Target, a DUF4398 domain-containing protein from Limnohabitans: MPMSDDHHLIETAYALHVSEHYRRASEELLHAYQRNKEANRHHEAGAYKAALHHVKLSKHHAFNAHEHLKEALVISEKISQSDASFSQRAGILGKSGLQ

Starting minibinder, 94 residues: SDDDDEDFDLDEELARLRRATAAASTVADGVSKRLAAELIKEFKGSTKAQVRRTIRRRLRALRRKRRNKDVSDEEREAFDSVDAALRAILRLLD

A model of the two together, with the target as the first chain:
Amino acid sequence: MPMSDDHHLIETAYALHVSEHYRRASEELLHAYQRNKEANRHHEAGAYKAALHHVKLSKHHAFNAHEHLKEALVISEKISQSDASFSQRAGILGKSGLQ
Amino acid sequence: SDDDDEDFDLDEELARLRRATAAASTVADGVSKRLAAELIKEFKGSTKAQVRRTIRRRLRALRRKRRNKDVSDEEREAFDSVDAALRAILRLLD
């Protein structure tokens, strides 16, 4: 009943799109971190070609993470601009996670 | 059909939707499956026939609303996610 109206479903969809972007950004940042560590390990060992390969992969993952965060911000700003009560309802899923 | 009065097996269908969410390759597909999982909780205790009627009514209303509006890309994506979620629930009732 409470989640059954179309307005509420649309608000929930916005919130879930933001959440999924955060989740995917976290995965990409982890991969970027892992590749950066490998790049440094190879560089310190004098394996400069291998280091370069890993840093390029790290940059790719960091770019993907950035794109997800950028999309999450765009959606969040549209939610905030629509109205104050809409922003309060959109925060239902994230209220406990805003810390 | 012969099972239209059958109760909706919420636990089984939630498990199926969670697996589909984990397997989703795109943001949009993942969102639609997560939304479906949240929405089907509203049908606890409902028969399959009740669920089908409600979902089809919601789809018609949603699609009418979408046709009448010039929407941003973000709004279109949100409408598509809800539409896909409703369709996902109908497929579970096959």

The site is largely helical. Binder helix 2 lies along the target from Met3 to Arg24, with the preceding loop hydrogen-bonded to Arg24. Helix 3 meets target Ser4 to Leu9, and helix 4 covers target Ile10, Tyr14 and His17. All structures and binding effects are model predictions, and experiments might show otherwise. Each mutant is made from the baseline, the best design so far, which changes only where stated.

The first mutant, p.Ala78Leu, enlarges a helix 4 residue resting on target Tyr14. The predicted outcome is no real change in binding. Leucine also reaches target Ala13, His17 and Ile79, apparently without net benefit.

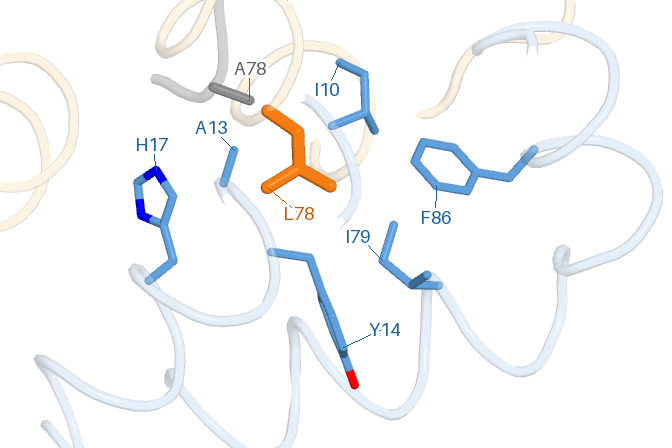
The p.Ala78Leu swap, old side chain gray and new orange, with target Ala13, Tyr14, His17 and Ile79 in blue. Only one of the repeated predictions is pictured each time, with dashes for its possible hydrogen bonds; the text follows the consensus of the predictions, so the two can differ.

In p.Glu42Gln/p.Ala78Arg, the original residues touch target Met3 and Tyr14, respectively. Predicted binding is severely impaired. No reliable pose emerges; arginine may be hard to accommodate beside Tyr14, but either swap could be responsible.

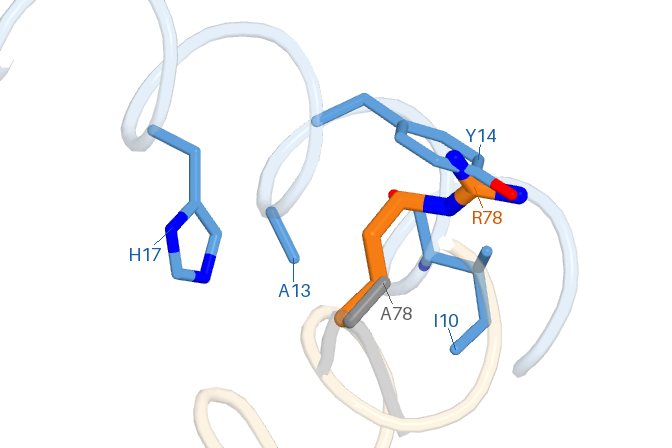
The p.Ala78Arg swap, overlaid on the earlier pose, with target Ile10, Ala13, Tyr14 and His17.

The mutant p.Glu38Gln/p.Phe79Thr replaces residues lying against target Met3 and Ile10. Its modelled affinity rises above the baseline, and both swaps are kept. Gln38 only grazes target Thr12 and Leu16, as Thr79 does Ile10, while binder Lys65 gains a salt bridge to target Asp6. That bridge may help, though neither swap can be credited alone.

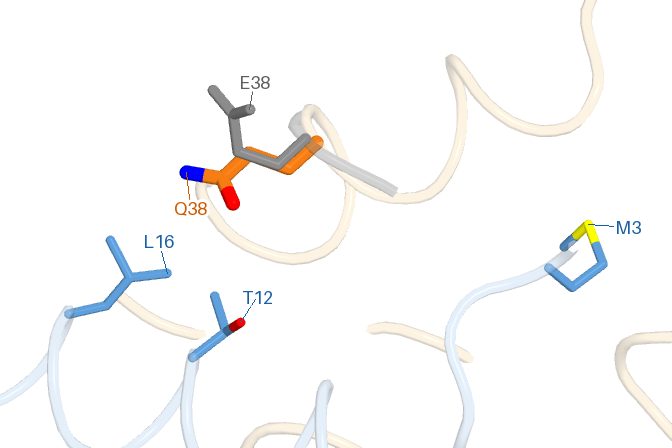
The p.Glu38Gln swap with target Met3, Thr12 and Leu16.

In p.Ser25Gln/p.Val27Leu, the serine's backbone bonds to target Arg24, and the valine nestles among target Glu20, His21 and Arg24. The computed outcome is a large loss of binding. The binder cannot be placed with confidence. Leucine may overfill the valine's niche, although its effect is not isolated.

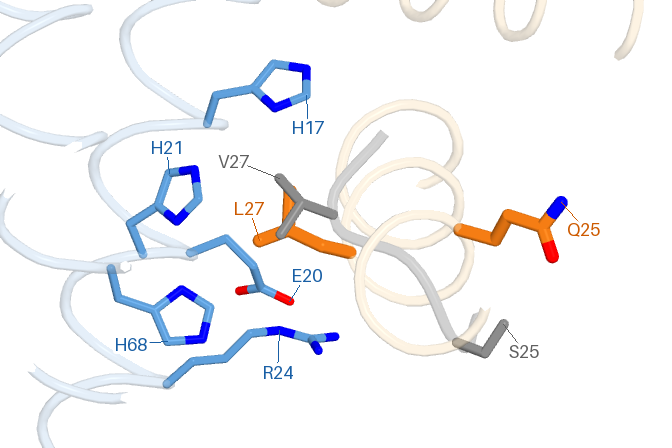
The p.Ser25Gln/p.Val27Leu swaps with target Glu20, His21 and Arg24.

The mutant p.Ala24Ser/p.Glu42Asp alters a loop alanine brushing target Arg24 and a glutamate that contacts target Met3 and hydrogen-bonds to Ser4. Binding is predicted to be preserved. Ser24 remains marginal, and the shorter Asp42 only skims target Pro2, Met3 and Ser4, suggesting those hydrogen bonds are dispensable.

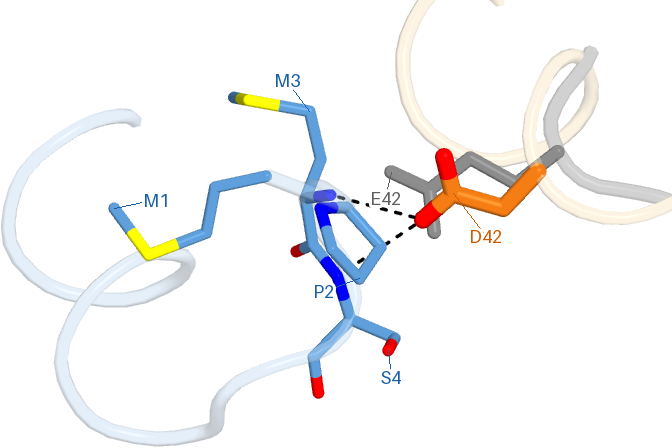
The p.Glu42Asp swap with target Met1, Pro2, Met3 and Ser4.

The swap p.Gly30Val adds a side chain to helix 2 where glycine makes no lasting target contact. Predicted affinity climbs above the baseline, and Val30 is retained. It lies against target Glu20, plausibly extending the nonpolar cover that binder Val27 gives that side chain's methylene groups.

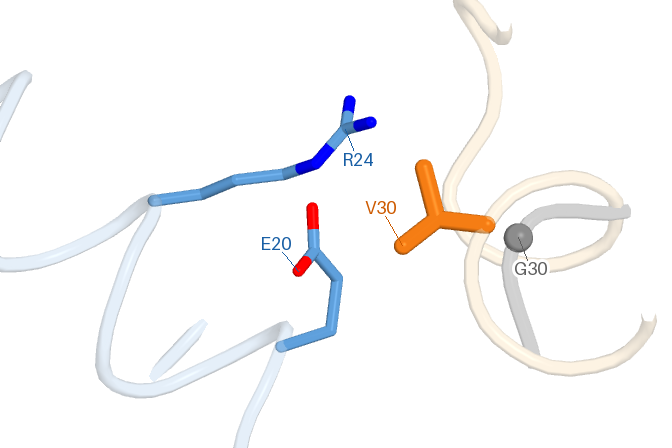
The p.Gly30Val swap with target Glu20 and Arg24.

In helix 3, p.Arg58Asn shortens a residue now resting on target Asp5. The modelled outcome is essentially unchanged binding. Asparagine touches target Asp5 and Leu9 and hydrogen-bonds to the Asp6 backbone, while binder Lys65 reaches target Ile10. These contacts may simply replace what arginine supplies.

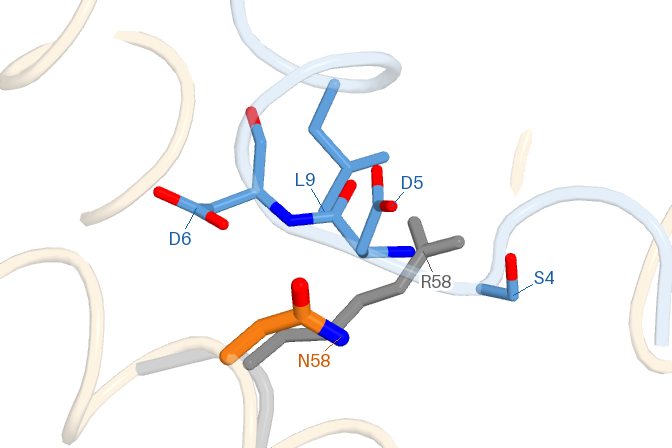
The p.Arg58Asn swap, old binder overlaid on the new pose, with target Asp5, Asp6 and Leu9.

The swap p.Ala61Ser adds a hydroxyl to a helix 3 residue in faint contact with target Asp6. Computed binding is preserved. Serine hydrogen-bonds to Asp6, perhaps only repaying the cost of removing water from both groups.

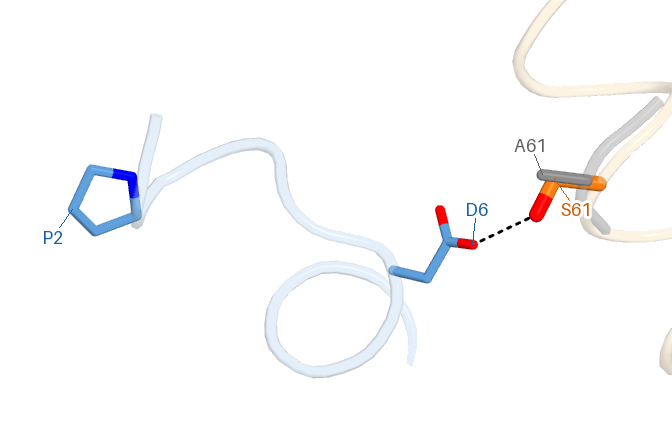
The p.Ala61Ser swap with target Pro2 and Asp6.

The mutant p.Ser25Ala/p.Arg58Ala trims residues that meet target Arg24 and Asp5. Its affinity is expected to stay level with the baseline. Ala25 keeps the backbone bond, and Ala58 touches target Asp6 and Ile10 in a shifted pose. Helix 1 gains contacts with target His53, Lys56 and Leu57, possibly offsetting contacts that helix 4 loses at target Leu9 and His17.

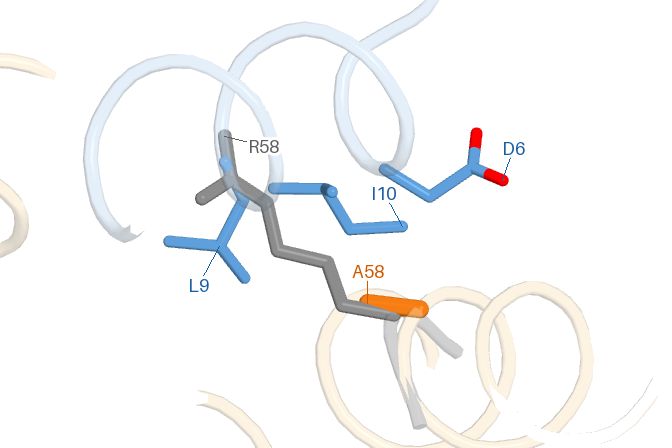
The p.Arg58Ala swap, old binder overlaid on the new pose, with target Asp6, Leu9 and Ile10.

In p.Arg58Asn/p.Thr79Ile, the arginine rests on target Asp5 and the threonine scarcely reaches target Ile10. The predicted outcome is a gain in binding, and this mutant becomes the baseline. Asn58 again engages target Leu9 and the Asp6 backbone, and binder Ile79 settles against Ile10. Binder Ala61 and Leu62 gain contacts, while Arg34 and Val82 lose hold of target Leu16 and Ile10, respectively. Since p.Arg58Asn alone is neutral, isoleucine's hydrophobic fit likely makes the difference, at least alongside Asn58.

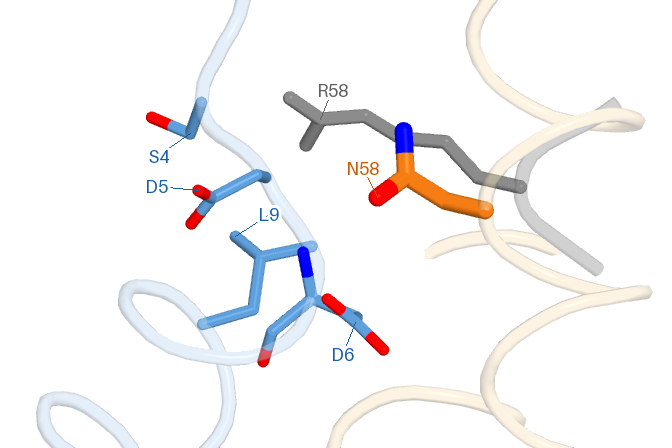
The p.Arg58Asn swap with target Ser4, Asp5, Asp6 and Leu9.

The swap p.Leu10Lys puts a charge in helix 1, where leucine has no persistent target contact. Modelled binding is strongly impaired. Lysine has none either, but the pose moves, breaking the salt bridge from binder Arg34 to target Glu20 and parting binder Thr54 from target Met3. Leucine may therefore support the binder's own helical packing.

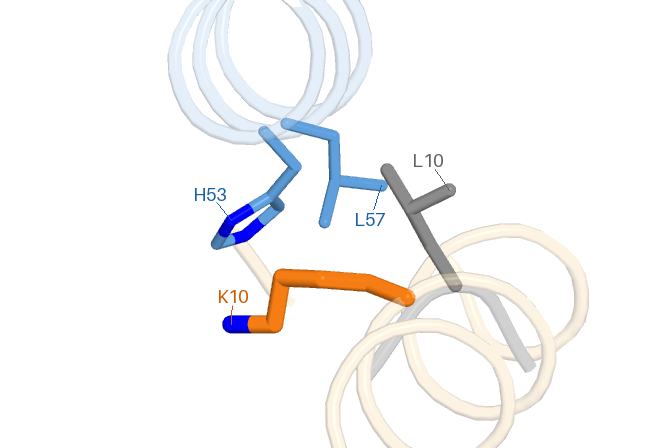
The p.Leu10Lys swap, old binder overlaid on the new pose, with target His53 and Leu57.

The swap p.Ser25Arg changes a loop residue hydrogen-bonded to target Arg24. Computed affinity remains about level with the baseline. The bond survives, presumably because it uses the binder's backbone rather than its side chain.

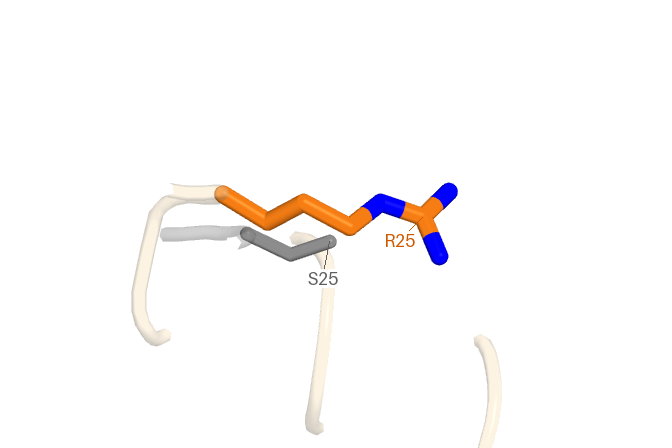
The p.Ser25Arg swap, with no target residue near enough to draw.

The swap p.Ala78Leu recurs on the present baseline, where alanine still touches target Tyr14. The predicted outcome is a loss of binding. Leucine makes its earlier contacts and also meets target Ile10. With binder Ile79 and Leu62 now against Ile10, previously tolerated bulk may cause crowding.

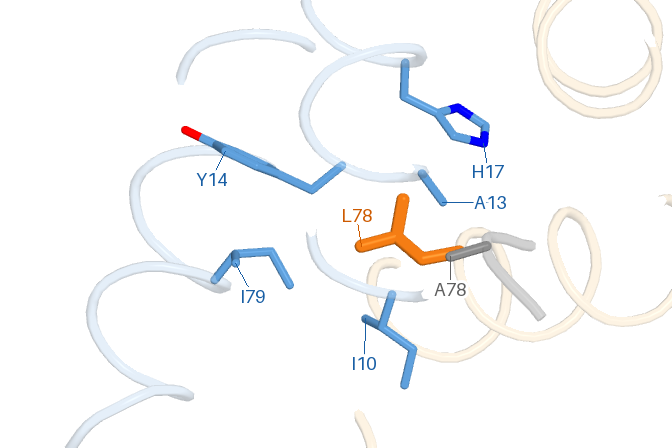
The p.Ala78Leu swap with target Ile10, Ala13, Tyr14, His17 and Ile79.

In helix 2, p.Arg34Tyr replaces an arginine that pairs with target Glu20 and lies near the like charge of target Arg23. Computed binding is greatly impaired. No dependable pose results, and the salt bridge, which tyrosine cannot form, probably matters more than any repulsion relieved.

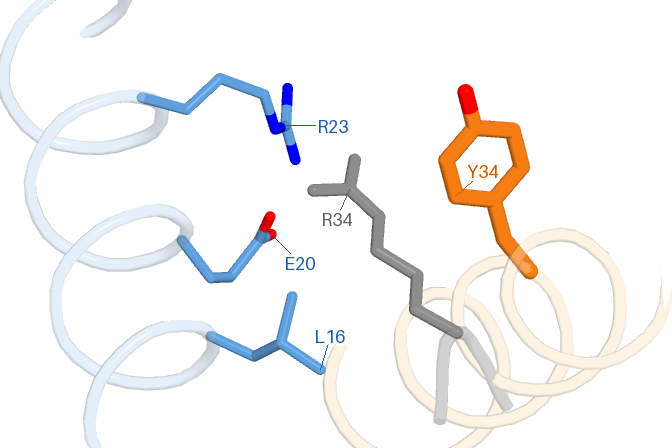
The p.Arg34Tyr swap, overlaid on the earlier pose, with target Leu16, Glu20 and Arg23.

The mutant p.Asp4Gln/p.Val27Thr alters a loop aspartate without stable target contacts and the valine among target Glu20, His21 and Arg24. Predicted affinity sinks below the baseline. Gln4 stays unengaged and Thr27 keeps the same neighbours, so contacts do not explain the decline. Partly burying a hydroxyl may be costly, but the swaps are not tested separately.

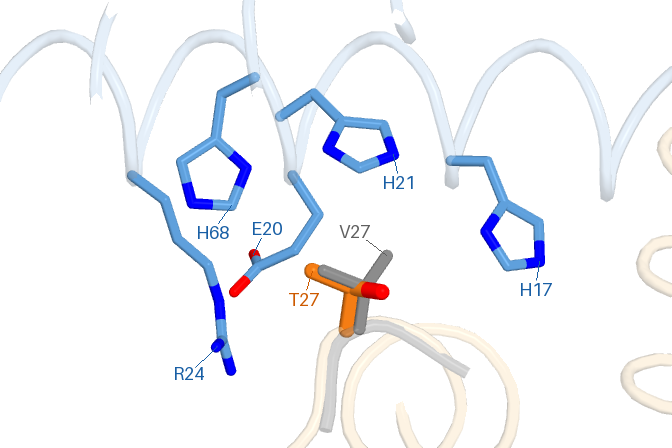
The p.Val27Thr swap with target Glu20, His21 and Arg24.

The mutant p.Val30Gly/p.Gln38Glu reverts the valine on target Glu20 and the glutamine grazing target Thr12 and Leu16. The modelled outcome is a large loss of binding. Neither restored residue holds a target contact, and the pose shifts, with binder Arg34 hydrogen-bonding to target Ser19. Losing Val30 plausibly contributes, given its earlier benefit; the added charge may too.

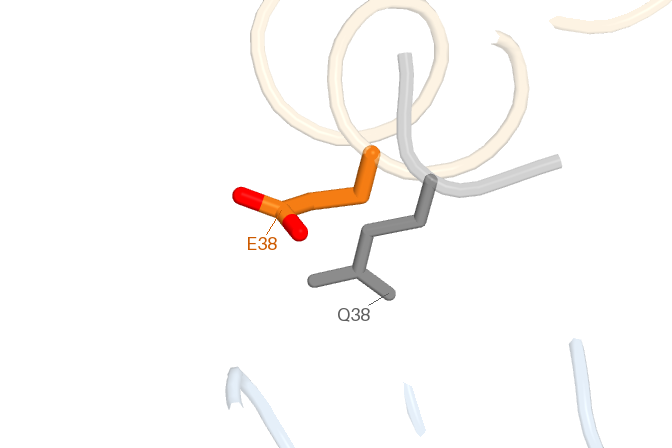
The p.Gln38Glu swap, old binder overlaid on the new pose, with no target residue near enough to draw.

In p.Asp11Ser/p.Phe43Leu, the helix 1 aspartate has no regular target partner, while the helix 2 phenylalanine leans on target Met3. Binding is predicted to be severely impaired. The pose is uncertain. Losing aromatic packing against methionine could be the cause, as could a disturbance of helix 1.

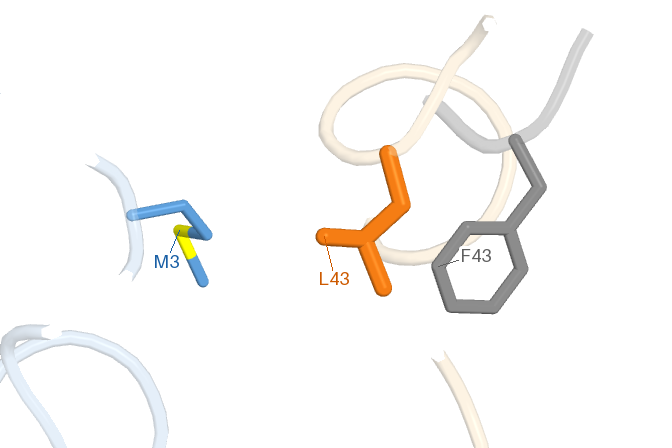
The p.Phe43Leu swap with target Met3.

The best design, predicted to bind far better than the start, carries p.Gly30Val/p.Glu38Gln/p.Arg58Asn/p.Phe79Ile: SDDDDEDFDLDEELARLRRATAAASTVADVVSKRLAAQLIKEFKGSTKAQVRRTIRRNLRALRRKRRNKDVSDEEREAIDSVDAALRAILRLLD

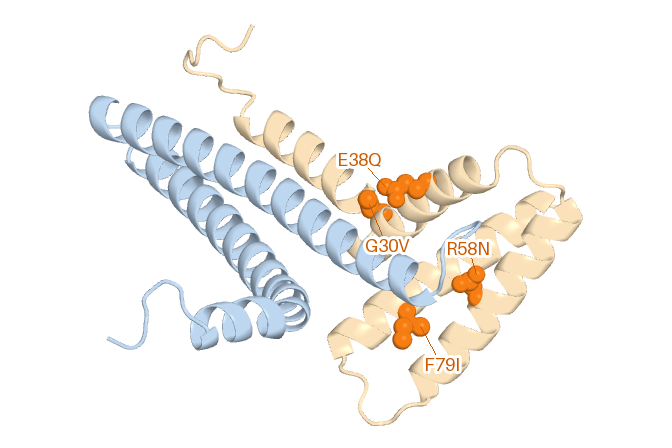
The final complex, target pale blue and binder pale orange, with side chains that differ from the start as orange spheres.

Against this target, the predictions favor compact nonpolar side chains at binder positions 27 and 30 around target Glu20, with Arg34 supplying the opposite charge. Binder Val31 and Leu35 cover target Leu16, though neither is varied. At target Ile10 and Tyr14, the preference is for isoleucine at binder position 79 beside a small residue at 78. Target Asp6 is held by binder Lys65 and Asn58, although position 58 tolerates several side chains, as does position 25, whose backbone bonds to target Arg24.

The predictions disfavor a positive charge at binder position 10, tyrosine at 34 and added bulk at 78 in the final interface. Paired swaps also argue, less firmly, for keeping Phe43 and avoiding a larger or more polar residue at 27. Extra contacts or hydrogen bonds alone do not ensure better predicted binding.